Researcher: The target is a DUF3037 domain-containing protein, with the sequence: MQGKHLYEYAILRVVPRVEREEFINVGVLLCSKKENFLKCKVSLDITKLKALDSEADAQLFENYLDSLDQICQGKANGSPISQQDAPSRFRWLTANRSSMIQTSRPHGGFSDNLDATLEELFQLFVQ

The starting minibinder is: GLEEELKDLEKQLKKLKKTGNPGMALLAIDALEYALNEEKEEEDDEDIKEDIEAIKKEMRKARRAARDLKKFIKMMKKIIKMLEKLIAQ

Folding the sequences together gives this model.
């Protein structure tokens, strides 16, 4: 608790056919408001994707996830949301639910090392 | 608001035509959905709410077509026109 950073995380999901509500975990988003920290880690398993939708375009999802990662990083890419602070970008990223890329609800925790926690959560939920 | 989302859609359509990469265009559609949902929640006019839902329906169609670049571009153009009309009201 003391010396620890409060964070929220969400699990990033690909939903190849939104109406079916079937998904695979593909990443983790982690945000700490006080530390102005927002990062994601992503890995798309093509075999799992094709198991849900044999006609899925893997390159489309890779491009989509890359664009989402740019929002997460706050890169100047012309999108209005990229220019907002880390907590605002996290809130936007975790609120979008009718898309082929969705998230779990946010979950809270405390961390001594936010990058290490991101890696641990990624291994736990995605690998 | 909606005017910012329209400008973003127009920008991303230009980039989509040049690059063939639908990623940012799909994100722009996601951002538009968020903005339309907020607009509808505050809106009392049933005709405007129906127009919002019509745009959202076209957005769902566009997402399903995103793997077909020519079709996706055509549907983005339609969404932009519908949004322009909504904003002009």
């Amino acid at each position: 608790m003391q010396g620890k950073h409060l964070y929220e995380y969400a699990i990033l999901r690909v939903v190849p056919r939104v109406e079916r509500e079937e998904f695979i975990n593909v990443g983790v988003l982690l945000c700490s408001k006080k530390e102005n920290f927002l990062k994601c880690k992503v890995s798309l398993d093509i075999t799992k994707l094709k198991a849900l939708d044999s006609e899925a375009d893997a390159q489309l999802f890779e491009n989509y996830l890359d664009s989402l990662d740019q929002i997460c990083q706050g890169k100047a890419n012309g999108s209005p949301i990229s220019q907002q602070d880390a907590p605002s970008r996290f809130r936007w990223l975790t609120a979008n639910r009718s898309s082929m890329i969705q998230t779990s609800r946010p979950h809270g925790g405390f961390s001594d090392n936010l990058d290490a926690t991101l890696e641990e959560l990624f291994q736990l939920f995605v690998q | 608001g909606l005017e910012e989302e329209l400008k973003d859609l127009e920008k991303q359509l230009k980039k989509l035509k040049k690059t063939g990469n639908p990623g940012m265009a799909l994100l722009a559609i996601d951002a538009l959905e968020y903005a339309l949902n907020e607009e509808k929640e505050e809106e009392d006019d049933e005709d405007i709410k129906e127009d919002i839902e019509a745009i959202k329906k076209e957005m769902r169609k566009a997402r399903r077509a995103a793997r077909d670049l020519k079709k996706f571009i055509k549907m983005m153009k339609k969404i932009i026109k519908m949004l322009e009309k909504l904003i002009a009201q």

All structures and outcomes here come from computed predictions, with no affinity measured.

The first trial is E33->F, in the binder's second helix. What happens?

Modeller: Predicted affinity is much lower. Binder E33 hydrogen-bonds to target S98, and with phenylalanine the binder has no reliable placement. The ring cannot make that side-chain bond, which suggests this spot suits a polar residue.

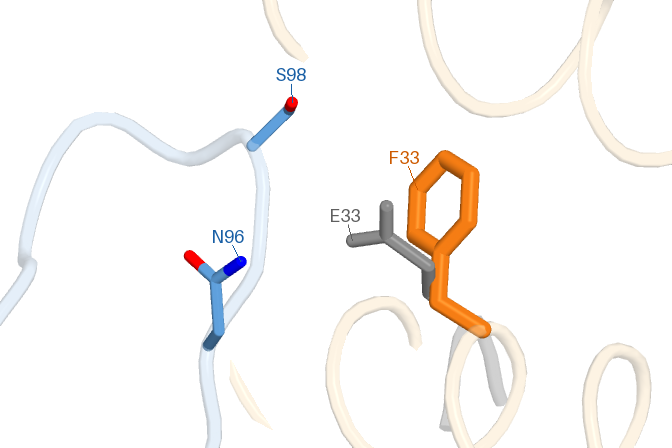
Binder mutation E33->F near target N96 and S98, with the old side chain gray, the new one orange and target residues blue. The close-ups each come from a single predicted structure, whose polar contacts are dashed; the text follows the consensus of the predictions, so the two can differ.

Researcher: What about D8->F, in the first helix?

Modeller: The modelled interface improves, and this becomes the reference. Aspartate rests against target P80 alone, whereas phenylalanine lies across G78, S79 and P80. Covering more of that loop with a broad ring seems to outweigh losing the hydrogen bond from binder K15 to the backbone of target N77.

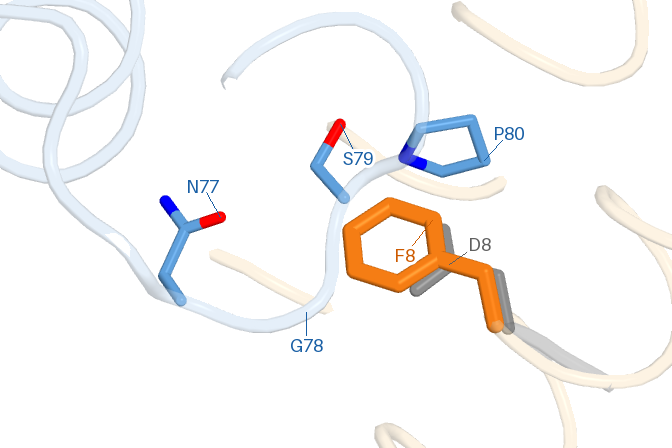
Binder mutation D8->F beside target N77, G78, S79 and P80.

Researcher: How does E5->Q in the first helix fare together with L27->K in the second?

Modeller: The pair is strongly disfavored by the calculation. In the reference, binder E5 touches target P80, while L27 nestles among target S67, L68, I71 and W92. The variant yields no trustworthy complex. Burying a lysine's charge in that largely hydrophobic patch is the likelier cause, though neither mutation is tested alone.

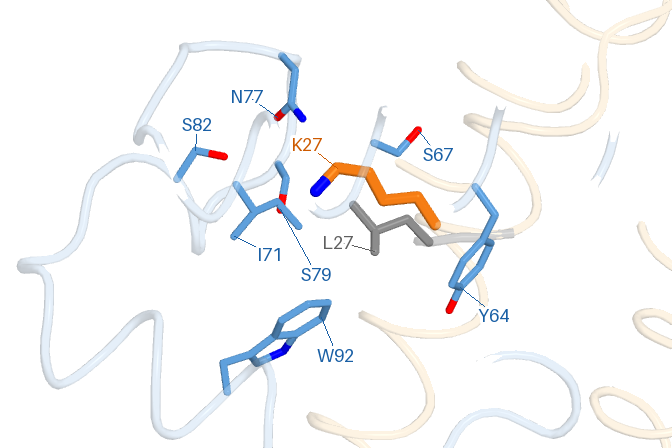
Binder mutation L27->K with target Y64, S67, I71 and W92.

Researcher: And E4->T in the first helix with L26->V in the second?

Modeller: That brings a large predicted loss. Binder E4 only grazes target P80, but L26 sits against target L60, Y64 and M100. After both mutations, the binder's position is uncertain. Valine may be too short to fill the leucine's place, although the threonine could also contribute.

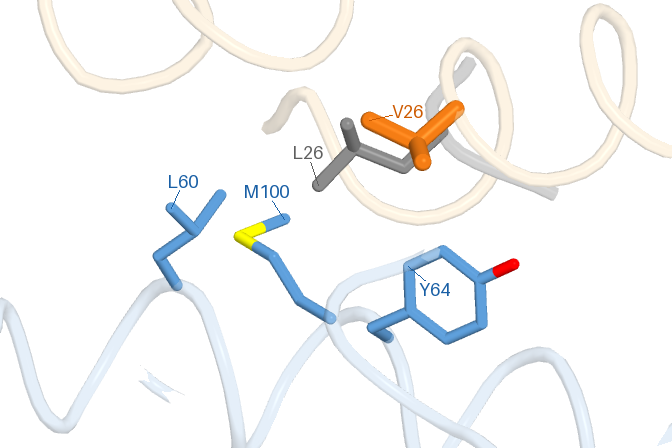
Binder mutation L26->V facing target L60, Y64 and M100.

Researcher: What does R63->Y do in the third helix?

Modeller: Predicted affinity is about the same, so the reference stands. Arginine hydrogen-bonds to the backbone of target S98 and touches S99; tyrosine lies against target V18, S98 and S99 without that bond. Elsewhere, binder R64 meets target E19, and binder D30 loses its hydrogen bond to S99. The added packing may offset the lost bonds.

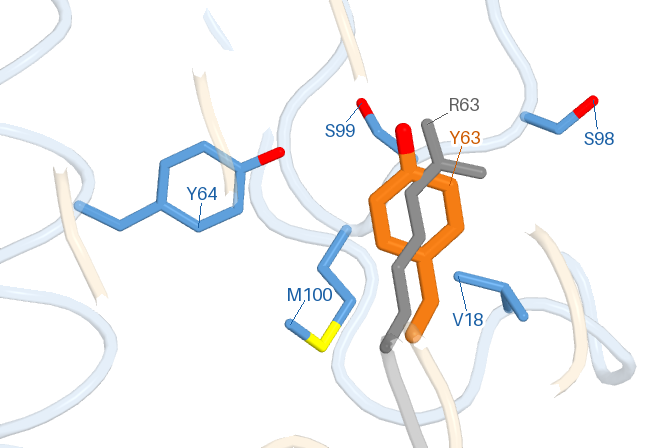
Binder mutation R63->Y near target V18, S98 and S99.

Researcher: How about G23->M, in the second helix?

Modeller: The modelled interface deteriorates sharply. Glycine lies just within reach of target N63, Y64 and S67, and methionine leaves no dependable binding arrangement. Lacking a side chain probably lets the binder helix approach the target helix closely, so a residue with little contact can still matter.

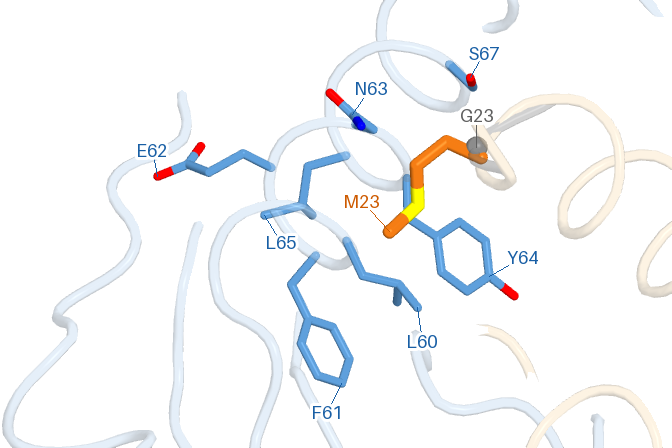
Binder mutation G23->M, overlaid on the earlier design's pose, with target L60, N63, Y64 and S67.

Researcher: Back in the third helix, what comes of R63->L?

Modeller: The calculation shows no clear preference, and the reference keeps arginine. Leucine retains contact with target S99 but gives up the backbone bond to S98, while binder R67 gains a salt bridge to target D53. Since tyrosine is tolerated too, the bond from R63 appears dispensable.

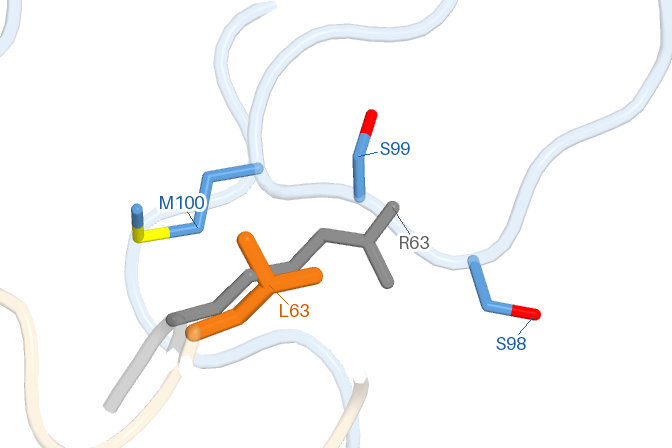
Binder mutation R63->L beside target S98, S99 and M100.

Researcher: What is the effect of L27->V, in the second helix?

Modeller: This design is predicted to bind much more tightly and becomes the reference, carrying F8 with it. Both side chains touch target S67, L68 and I71, but valine meets Y64 where leucine meets W92. Binder R67 also loses packing against target E55. A compact, branched side chain may seat better against the target helix while keeping the patch hydrophobic, though the contacts alone hardly explain so large a gain.

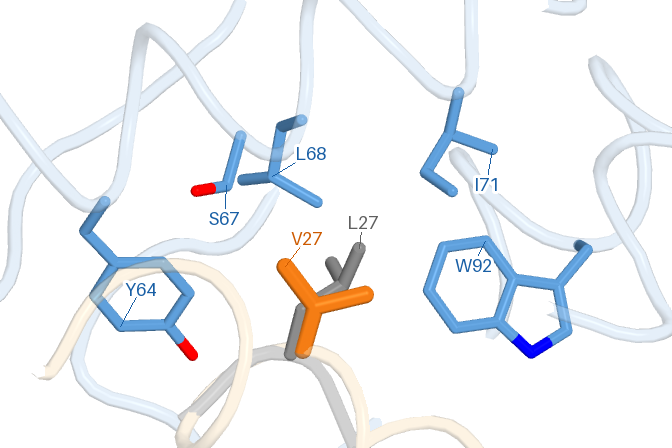
Binder mutation L27->V among target Y64, S67, L68, I71 and W92.

Researcher: Take N21->S, in the loop before the second helix, with M24->T, inside that helix. What follows?

Modeller: Predicted affinity falls a long way. Serine preserves the asparagine's hydrogen bond to target N63. Binder M24, however, lies along target S67, Q70 and N77 and bonds to S67 through its backbone, whereas threonine merely brushes S67. Binder V27 also loses target I71, although R67 regains packing against target E55. Losing methionine's reach is a plausible cause, but the trial does not separate the two mutations.

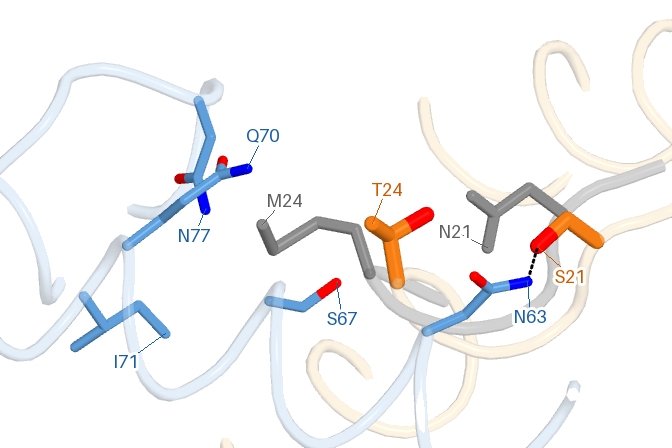
Binder mutations N21->S and M24->T with target N63, S67, Q70, I71 and N77.

Researcher: What about A31->D in the second helix, combined with R67->K in the loop after the third?

Modeller: Together they give a predicted gain, and both enter the reference. Alanine touches only target W92; aspartate adds contact with I81 and a hydrogen bond to W92, whose ring NH can donate to a carboxylate. Lysine keeps the arginine's backbone bond to target E55 and its contact with D57, but drops the E55 salt bridge. Binder V27 now reaches W92 as well. Fuller engagement of that tryptophan may help, but neither mutation can take the credit alone.

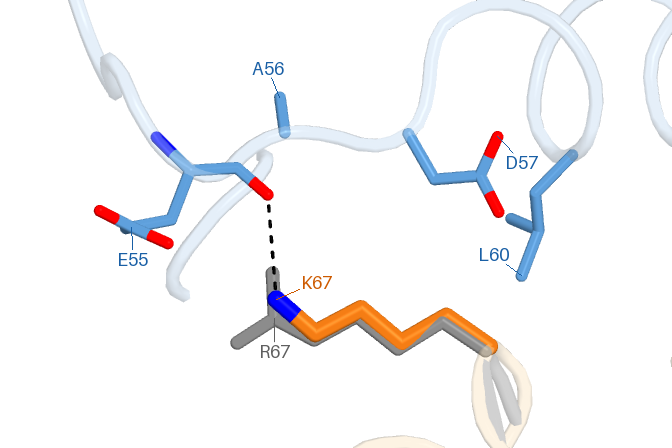
Binder mutation R67->K near target E55, A56, D57 and L60.

Researcher: And if that new aspartate changes, with D31->V?

Modeller: The modelled interface is about as good as before, and D31 stays. Valine touches target P80 as well as I81 and W92, but the hydrogen bond to W92 goes, as does the contact between binder V27 and W92. Nonpolar packing can apparently stand in for the polar bond, so a charge is not required here.

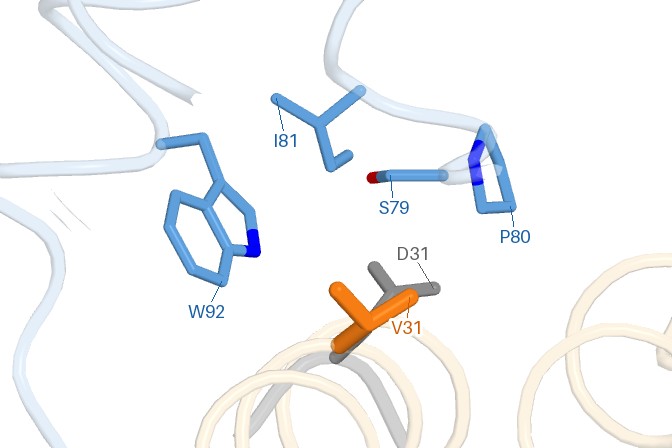
Binder mutation D31->V beside target S79, P80, I81 and W92.

Researcher: How does A66->Y fare, in the third helix?

Modeller: It is predicted to bind far more weakly. Alanine scarcely reaches target L60, while tyrosine presses against L60 and M100. Binder D30 gains a hydrogen bond to target S99, but binder M24, D30 and K67 lose their packing against target Q70, Y64 and D57, respectively. The large ring may act as a wedge, making local contacts while shifting the rest of the interface.

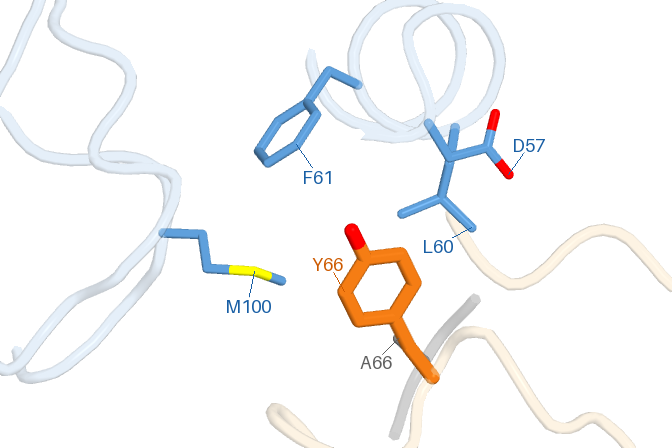
Binder mutation A66->Y with target D57, L60, F61 and M100.

Researcher: What happens with G23->Y and V27->A, both in the second helix?

Modeller: The calculation heavily disfavors them. In the reference, G23 skims target N63, Y64 and S67, and V27 contacts target Y64, S67, L68, I71 and W92. No convincing complex emerges for the variant. Tyrosine may crowd the target helix, as methionine seems to at that position, while alanine may underfill the hydrophobic patch. Their separate effects are unknown.

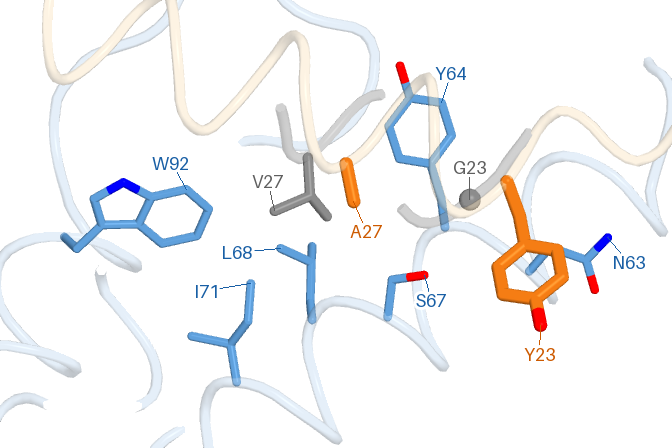
Binder mutations G23->Y and V27->A among target N63, Y64, S67, L68, I71 and W92.

Researcher: And D30->Y, further along that helix?

Modeller: The predicted loss is large. Aspartate hydrogen-bonds to target Y64 and fits against Y64, W92 and R97; with tyrosine, the binder cannot be placed with confidence. A short acidic group probably suits this space between a hydroxyl and an arginine, where an aromatic ring may not fit.

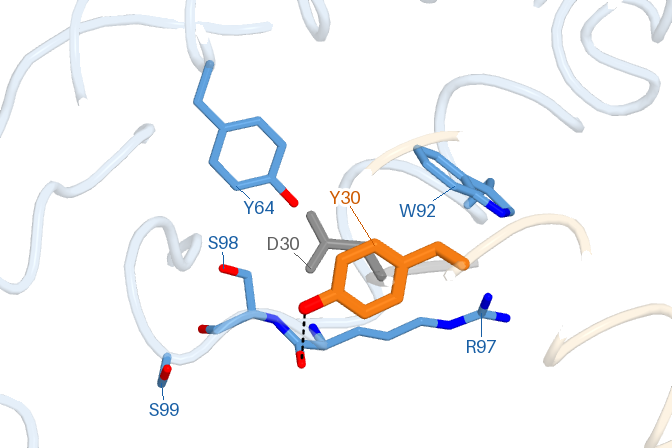
Binder mutation D30->Y near target Y64, W92, R97 and S99.

Researcher: What do Y34->V in the second helix and K67->Y in the loop do together?

Modeller: Predicted affinity is lower. Binder Y34 rests on target W92 and A95, whereas valine makes only glancing contact with those and R97. At binder position 67, tyrosine touches target A56, D57 and L60 but lacks the lysine's backbone bond to E55.

Elsewhere, binder F8 reaches target I81, binder E33 packs against target S98, and binder D30 forms a salt bridge with target R97. Binder M24 and D30 lose packing against target Q70 and Y64, respectively. Reduced cover of W92 or the missing E55 bond could outweigh the additions, but the trial cannot say which.

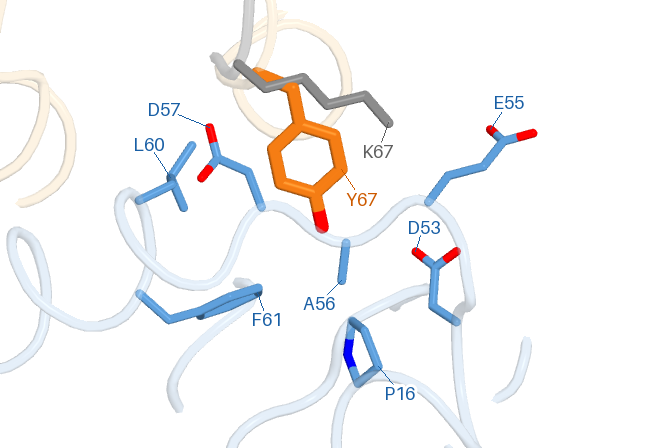
Binder mutation K67->Y beside target E55, A56, D57 and L60.

Researcher: How about F8->G in the first helix with L26->H in the second?

Modeller: The modelled interface deteriorates greatly. Glycine keeps no stable contact where phenylalanine covers target G78, S79 and P80. Histidine retains the leucine's contact with target Y64 but not L60. Binder M24 also loses target Q70, and binder V27 loses target Y64 and L68. A new hydrogen bond from binder D31 to target S79 and a salt bridge from binder K67 to target D53 do not compensate. Both mutations remove hydrophobic surface, so either or both could be responsible.

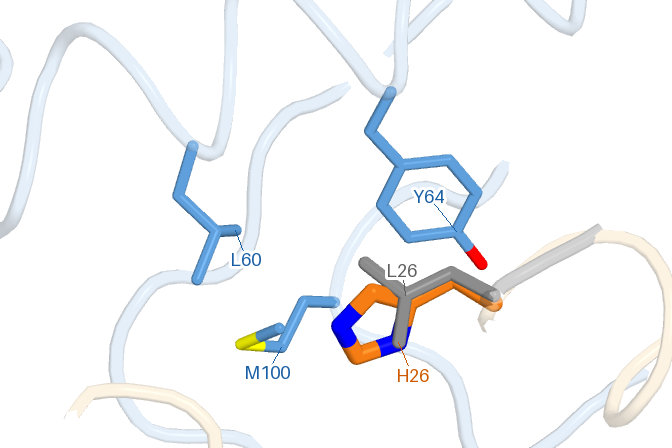
Binder mutation L26->H facing target L60, Y64 and M100.

Researcher: Which design comes out best overall?

Modeller: The one carrying D8->F, L27->V, A31->D and R67->K. Its predicted affinity is much higher than that of the starting design, and its interface is modelled with confidence.

Its sequence is: GLEEELKFLEKQLKKLKKTGNPGMALVAIDDLEYALNEEKEEEDDEDIKEDIEAIKKEMRKARRAAKDLKKFIKMMKKIIKMLEKLIAQ

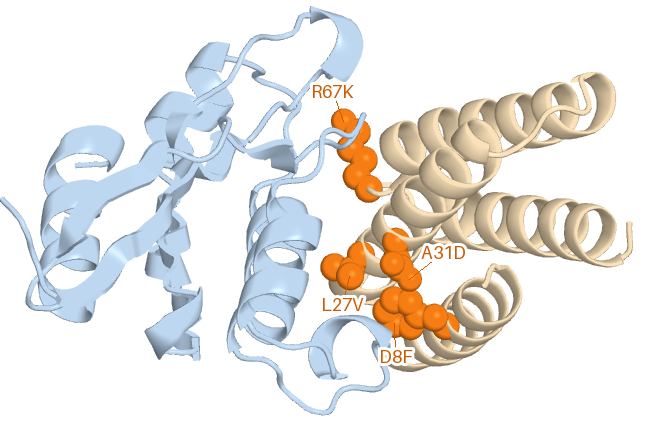
The whole final complex, with the target pale blue, the binder pale orange and side chains that differ from the start as orange spheres.

Researcher: So what does this target want from a binder?

Modeller: The predictions favor a second helix fitted closely to target L60, Y64, L68, I71 and W92. On the binder, that means glycine at 23, compact hydrophobic valine at 27 and, judging from paired mutations, longer nonpolar side chains at 24 and 26. Binder D30 and E33 supply hydrogen bonds to target Y64 and S98. Beside target W92, binder position 31 accepts aspartate or valine, and an aromatic residue at 34 may help.

Around this core, the calculation favors phenylalanine at binder position 8, spread over target G78 to P80. Lysine or arginine at binder position 67 reaches the backbone of target E55, while position 63 tolerates arginine, tyrosine or leucine.

The predictions disfavor bulk at binder positions 23 and 66, aromatic replacements at 30 and 33, and probably a charge at 27. Added contacts tend to be favored only when the second helix keeps its close fit.